# Editing a minibinder against a HIT domain-containing protein

The target was a HIT domain-containing protein.

Target sequence: MLGAGVRDTDPPTLFDKIISGEIPAAIVKQDDKMMAFKDINPAGPAHVLIIPKDRNGLTRLGKASVEHKEILGHLMVTAAEISNDKSLGFGDGARIVVNDGPDGGQEVMHLHVHVIGGRAMQWPPG

Starting minibinder: GRRRIDSMNSRELMDALVEIFREMRSGRIPDDPRITDEIIRALWDLERNPEPARRFLRRFLAQ

Predicted complex (target, then binder):
């Protein structure tokens, strides 16, 4: 049975264009696996997005499986580093959020982690 | 003939908007931060709602 190889079948996202440099972003940190950049429409005094450079089927968190443990762990460690970075406007903690699918309010179908801070965050969220 | 923007799918809309960035980078059109901001906001919403992208392109290409 021949089929097209099933890779990430969704079209390139805004984030793929940011990764490639075709669309500009205020990049604050990156390595060979992830890129972190400022959200253009911040939800607080400090708001950074962290994305995997290779989507690898991660259109949303709900698509994760055991094969994604290493990249997801890397994203969370990066979130911790960013939340401790006073030069980015963070102070004593942050809210770290992944919006998963329509009910989570996800707008771009490329896994992204929000790090939001620089103020006291309200509870409940949203 | 002008391409009908209303019939463009999300990939076509994205490619058109990205081409505007290429033209700004090459100097074919002025590098305008307001255009950059409008494009990024339209792309942010593109998968859920293509209409901001379509409205931007209609206005931009009519000039």
């Amino acid at each position: 049975m021949l089929g097209a190889g099933v890779r990430d079948t969704d079209p390139p996202t805004l984030f793929d264009k940011i990764i490639s440099g075709e669309i500009p972003a205020a990049i604050v940190k990156q390595d060979d696996k992830m890129m972190a950049f400022k959200d253009i429409n911040p939800a607080g005094p400090a708001h950074v997005l962290i994305i995997p450079k290779d989507r690898n089927g991660l259109t949303r968190l709900g698509k994760a499986s055991v094969e994604h443990k290493e990249i997801l762990g890397h994203l969370m460690v990066t979130a911790a580093e960013i939340s401790n970075d006073k030069s980015l406007g963070f102070g004593d903690g942050a809210r770290i959020v992944v919006n998963d699918g329509p009910d989570g309010g996800q707008e771009v179908m490329h896994l992204h982690v929000h790090v939001i801070g620089g103020r006291a965050m309200q509870w409940p969220p949203g | 003939g002008r391409r009908r923007i209303d019939s463009m799918n999300s990939r076509e809309l994205m490619d058109a908007l990205v081409e505007i960035f290429r033209e700004m980078r090459s100097g074919r059109i002025p590098d305008d931060p307001r255009i950059t901001d409008e494009i990024i906001r339209a792309l942010w919403d593109l998968e859920r709602n293509p209409e901001p992208a379509r409205r931007f392109l209609r206005r931009f290409l009519a000039q």

All structures and changes in binding described here were computational predictions, and none was checked by experiment.

## Around the target's Leu14, Glu22 and Ile23

The first mutant changed methionine 14 to arginine and arginine 22 to histidine, both in the binder's helix 2, and it ranked lower than the starting design. Met14 had rested against the target's Thr13 and Lys17, while Arg22 had formed a salt bridge with the target's Glu22. Arg14 took over that bridge, leaving His22 without a lasting partner. The binder shifted, gaining some contacts along helix 3, but its Val18 and Phe21 lost hold of the target's Ile23. That lost hydrophobic packing may have outweighed the gains.

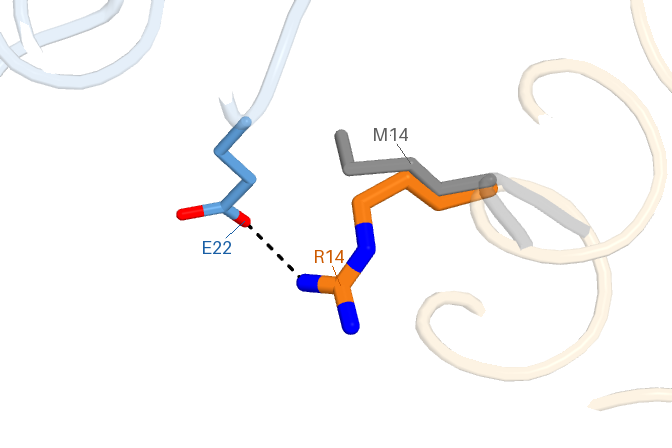
Methionine 14 to arginine near the target's Glu22, with the old binder overlaid on the new pose, the old side chain gray, the new one orange and the target blue. Dashes in these pictures mark polar contacts in a single prediction; the discussion ignores those that don't recur across predictions.

Changing leucine 43 to phenylalanine in helix 3 was predicted to weaken binding greatly. Leu43 had nestled against the target's Leu14 and Ile23, and the mutant could not be placed reliably on the target. A rigid aromatic ring was plausibly too bulky for that spot.

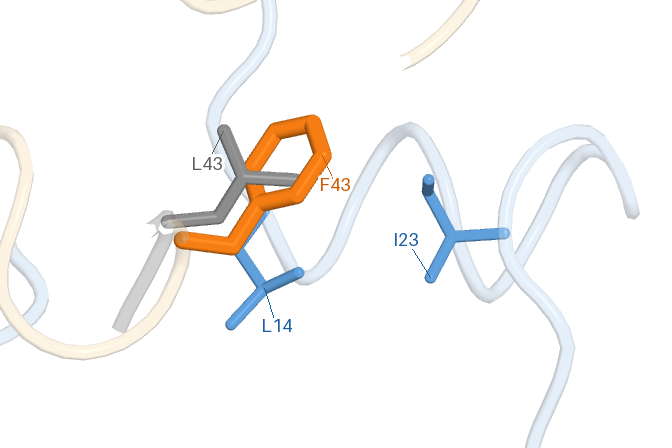
Leucine 43 to phenylalanine, with the target's Leu14 and Ile23.

Predicted affinity hardly moved when helix 2 had arginine 25 changed to lysine, and the edit was not kept. Arg25 had hydrogen-bonded to the target's backbone at Gly21 and Glu22. Lysine, also long and positive, retained the bond to Gly21, which suggested that the one to Glu22 was dispensable.

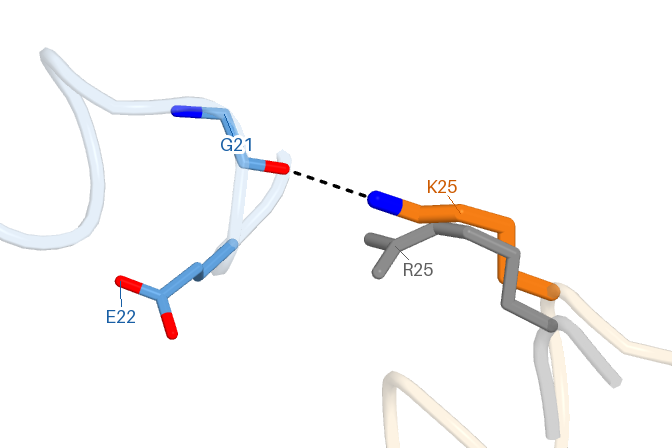
Arginine 25 to lysine beside the target's Gly21 and Glu22.

An edit of tryptophan 44 to isoleucine in helix 3 ranked about level with the starting design, which remained the running best. Trp44 had reached the target's Leu14, Phe15 and Leu49 and hydrogen-bonded to its Glu107. Ile44 simply leaned on Glu107, while the binder's Asp37 gained contact with the target's Ile40. The contacts did not readily explain why losing so much packing cost so little.

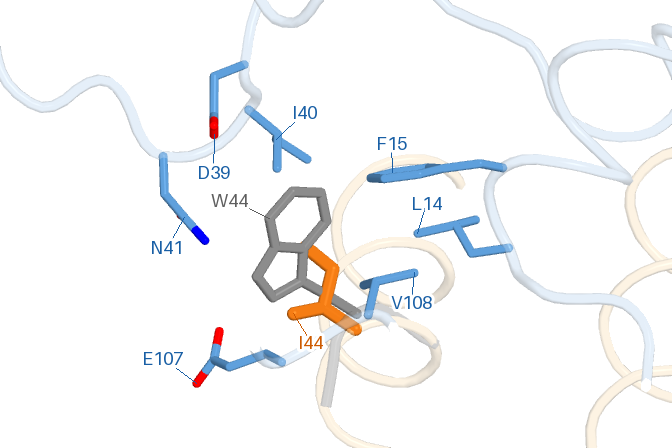
Tryptophan 44 to isoleucine among target residues including Leu14, Phe15, Ile40 and Glu107.

The next mutant paired arginine 11 to phenylalanine in helix 2 with leucine 43 to phenylalanine, and it was predicted to bind more weakly. Arg11 had only grazed the target's Pro11, and no trustworthy arrangement of the new complex emerged. Phe43 was the likelier cause, given how it had fared alone.

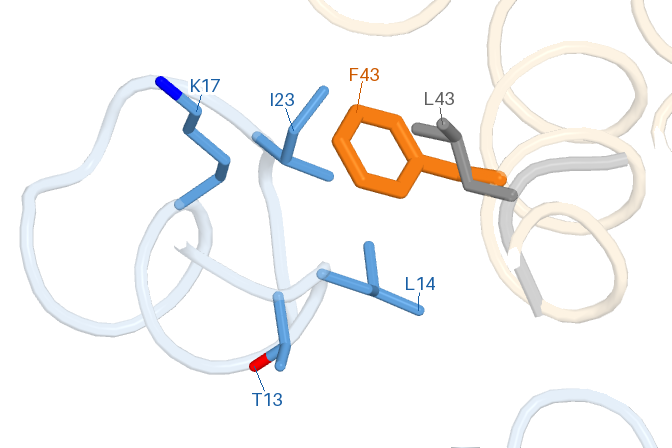
Leucine 43 to phenylalanine, with the target's Thr13, Leu14, Lys17 and Ile23.

## The target's loops at Ile40 and Pro12

Switching aspartate 37 to arginine in helix 3 was predicted to strengthen binding, and this mutant became the running best. The short Asp37 had scarcely reached the target's Ile40, whereas Arg37 lay against it and hydrogen-bonded to its backbone. Arginine probably suited this loop because it offered both a long stem for packing and a hydrogen-bond donor at its tip. Farther along the helix, the binder's Asp45 replaced Arg48 in packing against the target's Glu107.

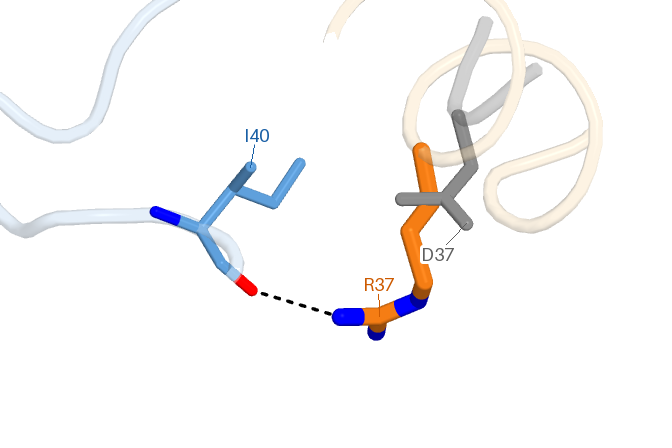
Aspartate 37 to arginine next to the target's Ile40.

On that background came methionine 14 to leucine and phenylalanine 21 to valine in helix 2, plus arginine 41 to glutamine in helix 3. The mutant ranked higher, and all three edits were carried forward. The binder's Leu14 met the target's Pro12, Thr13 and Lys17, where methionine had met the target's Leu14 and Lys17. The smaller Val21 stayed with the target's Ile23 but let go of Pro24, which the binder's Thr36 picked up.

Gln41 hydrogen-bonded to the target's Asn41, which arginine had only brushed, and the binder's Arg11 settled against the target's Pro12. Either the amide pairing or the rearranged packing could have helped, but no edit was tested separately.

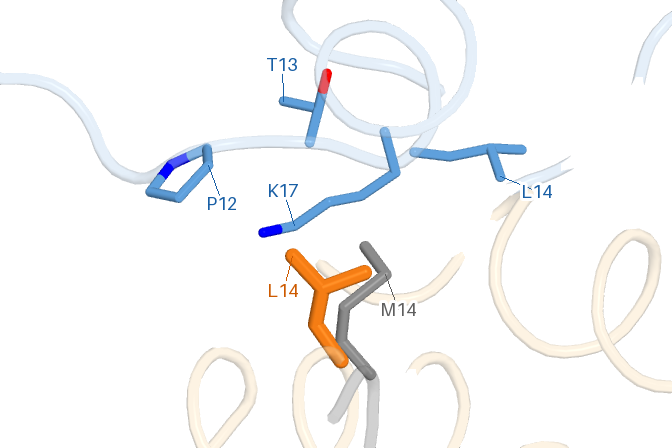
Methionine 14 to leucine, with the target's Pro12, Thr13, Leu14 and Lys17.

Changing asparagine 9 to aspartate and arginine 11 to glutamine left predicted affinity about the same, so the running best stood. Position 9, in a binder loop, made no persistent contact in either form. Gln11 exchanged arginine's packing against the target's Pro12 for a hydrogen bond to that residue's backbone and contact with neighbouring Pro11, apparently an even trade.

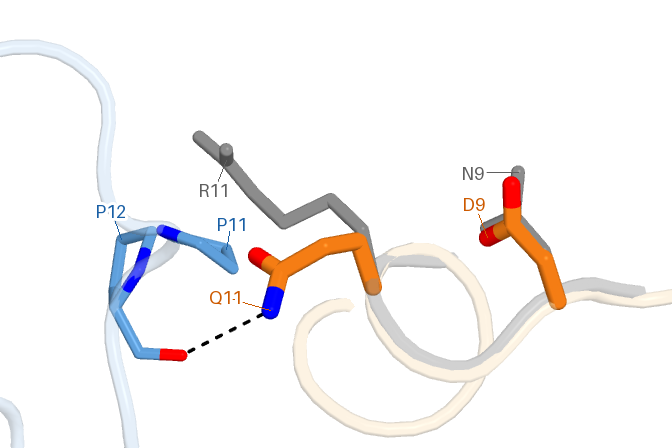
Arginine 11 to glutamine and asparagine 9 to aspartate, with the target's Pro11 and Pro12.

A mutant combining valine 18 to tryptophan, glutamine 41 to histidine and arginine 48 to leucine ranked far worse. In helix 2, Val18 had sat among the target's Lys17, Glu22 and Ile23. In helix 3, Gln41 had hydrogen-bonded to the target's Asn41, and Arg48 to the backbone of its Gln106. The mutant had no dependable placement, so crowding by tryptophan and the loss of polar contacts both remained possible causes.

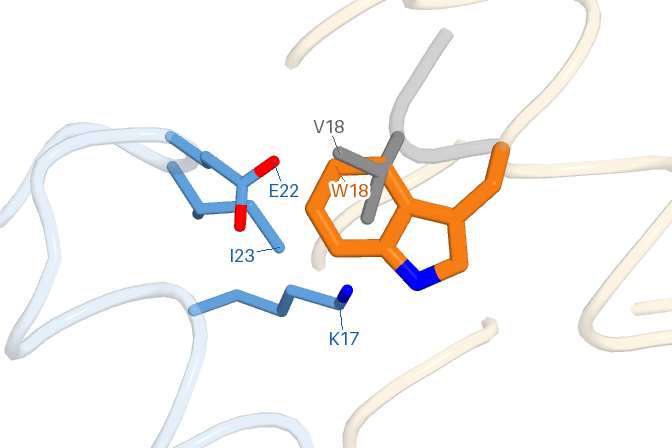
Valine 18 to tryptophan, with the target's Lys17, Glu22 and Ile23.

With arginine 11 to glutamine and proline 52 to alanine, the binder was predicted to bind more tightly, and both edits entered the running best. Gln11 only skimmed the target's Pro11 and Pro12, and position 52 in helix 4 had no stable target contact before or after. The binder's Leu43 gained packing with the target's Ile23, while its Leu14 and Asp45 eased away from the target's Pro12 and Glu107, respectively.

These contacts offered no clear explanation. Since Gln11 had brought no gain alongside Asp9, one possibility was that alanine steadied helix 4, though that edit was never tried alone.

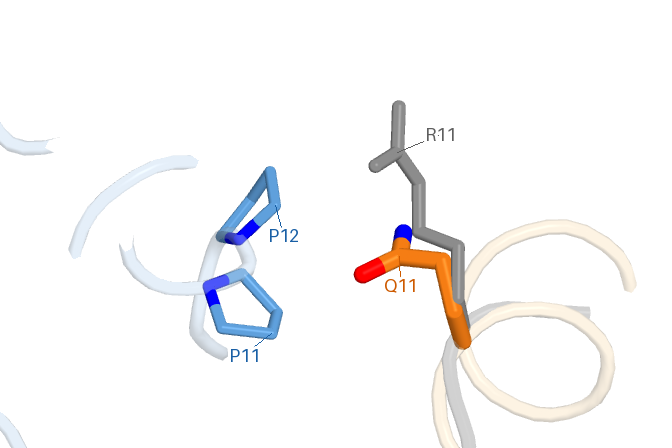
Arginine 11 to glutamine near the target's Pro11 and Pro12.

## Helix 3 and the target's Glu107 to Met109 loop

Predicted affinity fell sharply with isoleucine 39 to arginine and glutamate 47 to aspartate. Both helix 3 residues had made only glancing contact, Ile39 with the target's Ile23 and Glu47 with its Glu107 and Met109. The new complex was too uncertain to interpret. Putting a charge in place of a hydrophobic residue might have disturbed the binder's fold, as might aspartate's poor fit to helices.

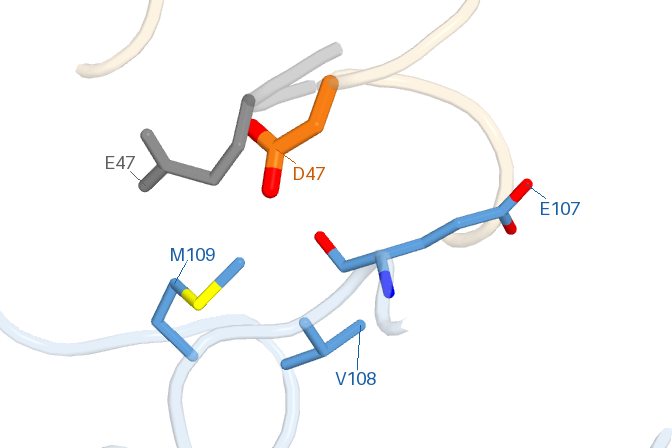
Glutamate 47 to aspartate, with the target's Glu107, Val108 and Met109.

Editing glutamine 41 to glutamate and leucine 43 to isoleucine gave a mutant that ranked far lower. Glu41 lost the hydrogen bond to the target's Asn41, and Ile43 kept the target's Leu14 but no longer reached its Ile23. The binder's Arg25 also lost its bond to the target's Glu22 backbone. Both edits preserved size, so chemistry and shape probably mattered: glutamate lacks glutamine's hydrogen-bond donor, and isoleucine branches closer to the backbone than leucine.

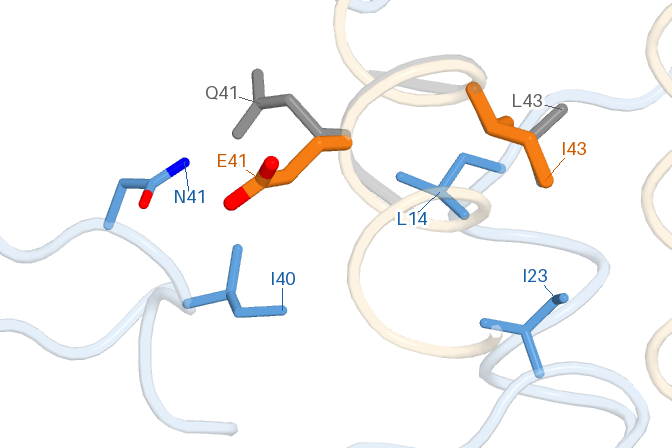
Leucine 43 to isoleucine and glutamine 41 to glutamate, with the target's Leu14, Ile23, Ile40 and Asn41.

Taking the binder's leucine 14 to phenylalanine and glutamate 47 to arginine made no real difference to predicted binding, and neither edit was retained. Phe14 added the target's Pro12 to leucine's contacts with Thr13 and Lys17, and Arg47 lay along the target's Met109. Losses elsewhere may have cancelled those gains, as the binder's Val18 left the target's Glu22 and Ile23, and its Arg25 released the Glu22 backbone.

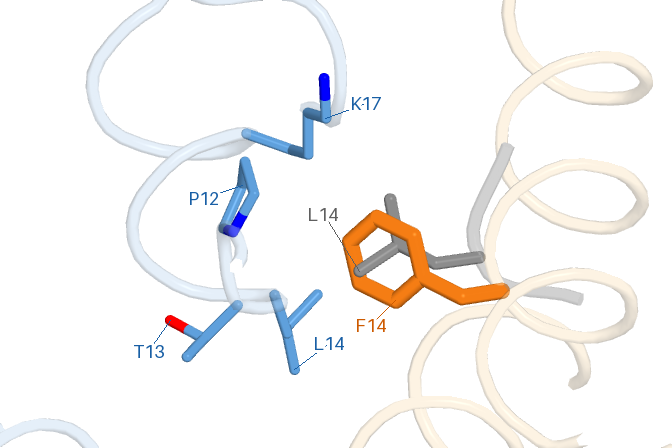
Leucine 14 to phenylalanine, with the target's Pro12, Thr13, Leu14 and Lys17.

A mutant carrying aspartate 45 to lysine and glutamate 47 to glutamine had higher predicted affinity and became the running best. Asp45 had held a negative charge close to the target's Glu107. Lys45 made only light contact there, so any benefit probably came from relieving repulsion. Gln47 rested against the target's Met109 and hydrogen-bonded to its backbone, where Glu47 had by then been only loosely engaged. The binder's Leu14 and Arg48 also regained packing with the target's Pro12 and Glu107, respectively. The credit could not be divided between the edits.

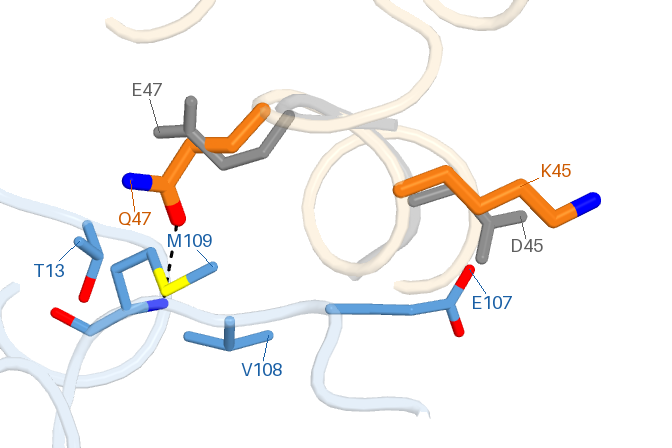
Glutamate 47 to glutamine and aspartate 45 to lysine, with the target's Thr13, Glu107, Val108 and Met109.

## The binder's Trp44 and the outskirts of the interface

Trimming isoleucine 35 to valine in helix 3 left the ranking essentially unchanged, and the edit was dropped. Neither side chain engaged the target consistently. The binder's Gln11 gained contact with the target's Pro12, to no evident benefit.

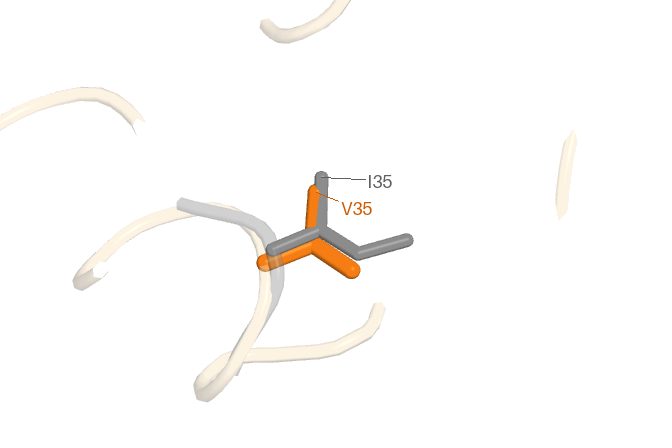
Isoleucine 35 to valine, with no target residue near enough to show.

Together, tryptophan 44 to glycine and lysine 45 to aspartate were predicted to weaken binding. Trp44 had contacted the target's Leu14, Phe15, Leu49, Glu107 and Val108, with a hydrogen bond to Glu107, and glycine preserved only traces of this. Asp45 restored the like charge near Glu107, and the binder's Leu14 slipped off the target's Pro12. Because isoleucine had been tolerated at position 44, the returning repulsion or glycine's flexibility may have mattered as much as the missing ring.

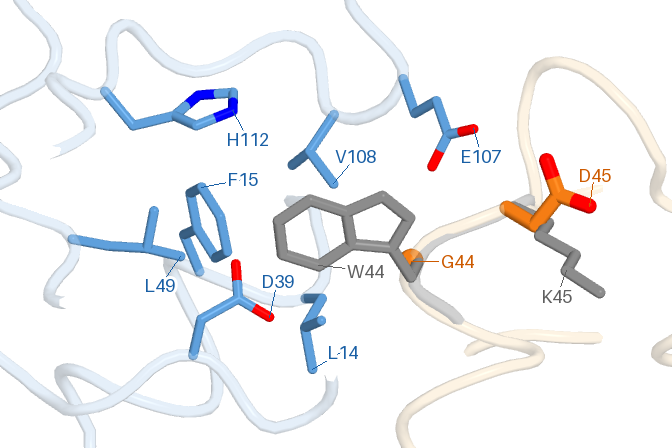
Tryptophan 44 to glycine and lysine 45 to aspartate, with target residues including Leu14, Phe15, Leu49 and Glu107.

Another mutant changed arginine 25 to asparagine, arginine 37 to isoleucine and tryptophan 44 to histidine, and it ranked worse. Asn25 lost the bond to the target's Gly21 backbone. Ile37 still touched the target's Ile40 but could not reproduce arginine's hydrogen bonds to that residue's backbone and to Asn41. His44 kept the bond to the target's Glu107 but fell short of its Phe15 and Leu49. The binder's Leu43 also parted from the target's Ile23. Reduced reach was a plausible common thread, though no single edit could be blamed.

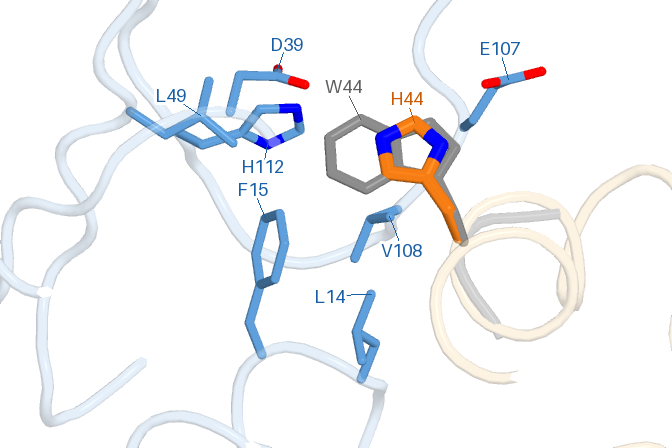
Tryptophan 44 to histidine, with target residues including Leu14, Phe15, Leu49, Glu107 and Val108.

Serine 7 to arginine in helix 1, combined with isoleucine 35 to valine, ranked on a par with the running best and was not adopted. Neither position held a lasting contact with the target before or after, which probably explained the lack of effect.

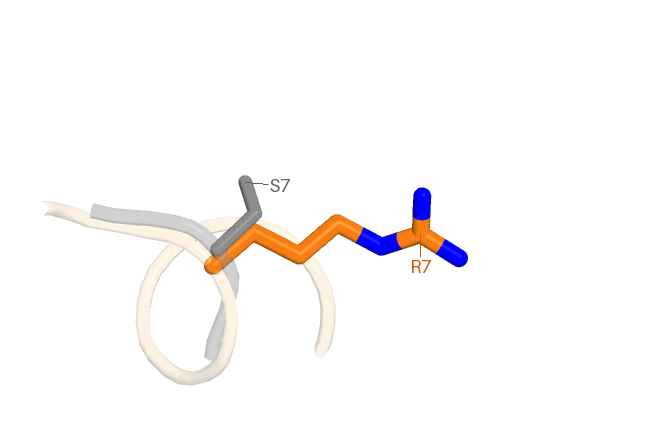
Serine 7 to arginine, with no target residue close enough to appear.

## The whole interface

The best design overall was the mutant that introduced Lys45 and Gln47. It also inherited Gln11, Leu14, Val21, Arg37, Gln41 and Ala52. It ranked far higher than the starting design, and its interface was modelled with confidence.

Final sequence: GRRRIDSMNSQELLDALVEIVREMRSGRIPDDPRITREIIQALWKLQRNPEAARRFLRRFLAQ

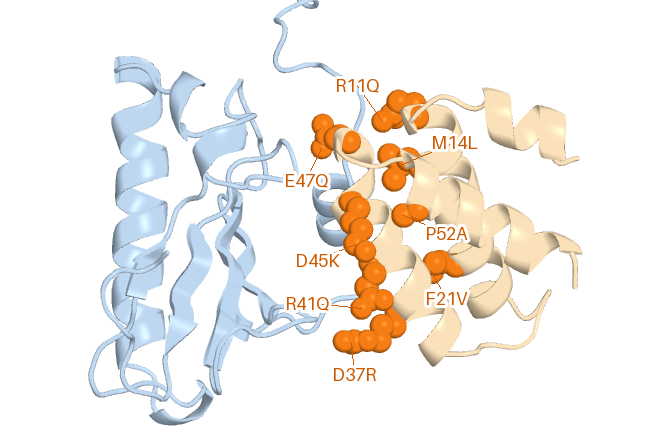
The final complex, with the target pale blue, the binder pale orange and the side chains that differ from the start shown as orange spheres.

The predictions favored a binder that covered the target's Leu14 and Ile23 with modestly sized hydrophobic side chains, supplied here by Val18, Val21, Ile40 and Leu43. Binder position 43 appeared to need leucine, since every mutant that replaced it ranked lower. Leucine or phenylalanine served at position 14, beside the target's Pro12 and Lys17. The binder's Trp44 extended the packing to the target's Phe15 and Leu49, although isoleucine did about as well in the starting design.

Around that patch, the predictions favored long side chains able to donate hydrogen bonds. Arg37, bonded to the target's Ile40 and Asn41, was the only improvement traced to a single edit. The binder's Arg22 paired with the target's Glu22, and arginine or lysine at position 25 reached the target's Gly21 backbone. Gln47 and Arg48 held the target's backbone at Met109 and Gln106, respectively.

The choices to avoid, mostly inferred from combined edits, were phenylalanine or isoleucine at binder position 43, tryptophan at 18, arginine at 39, glycine at 44, short side chains at 37, and negative charge at 41 or near the target's Glu107.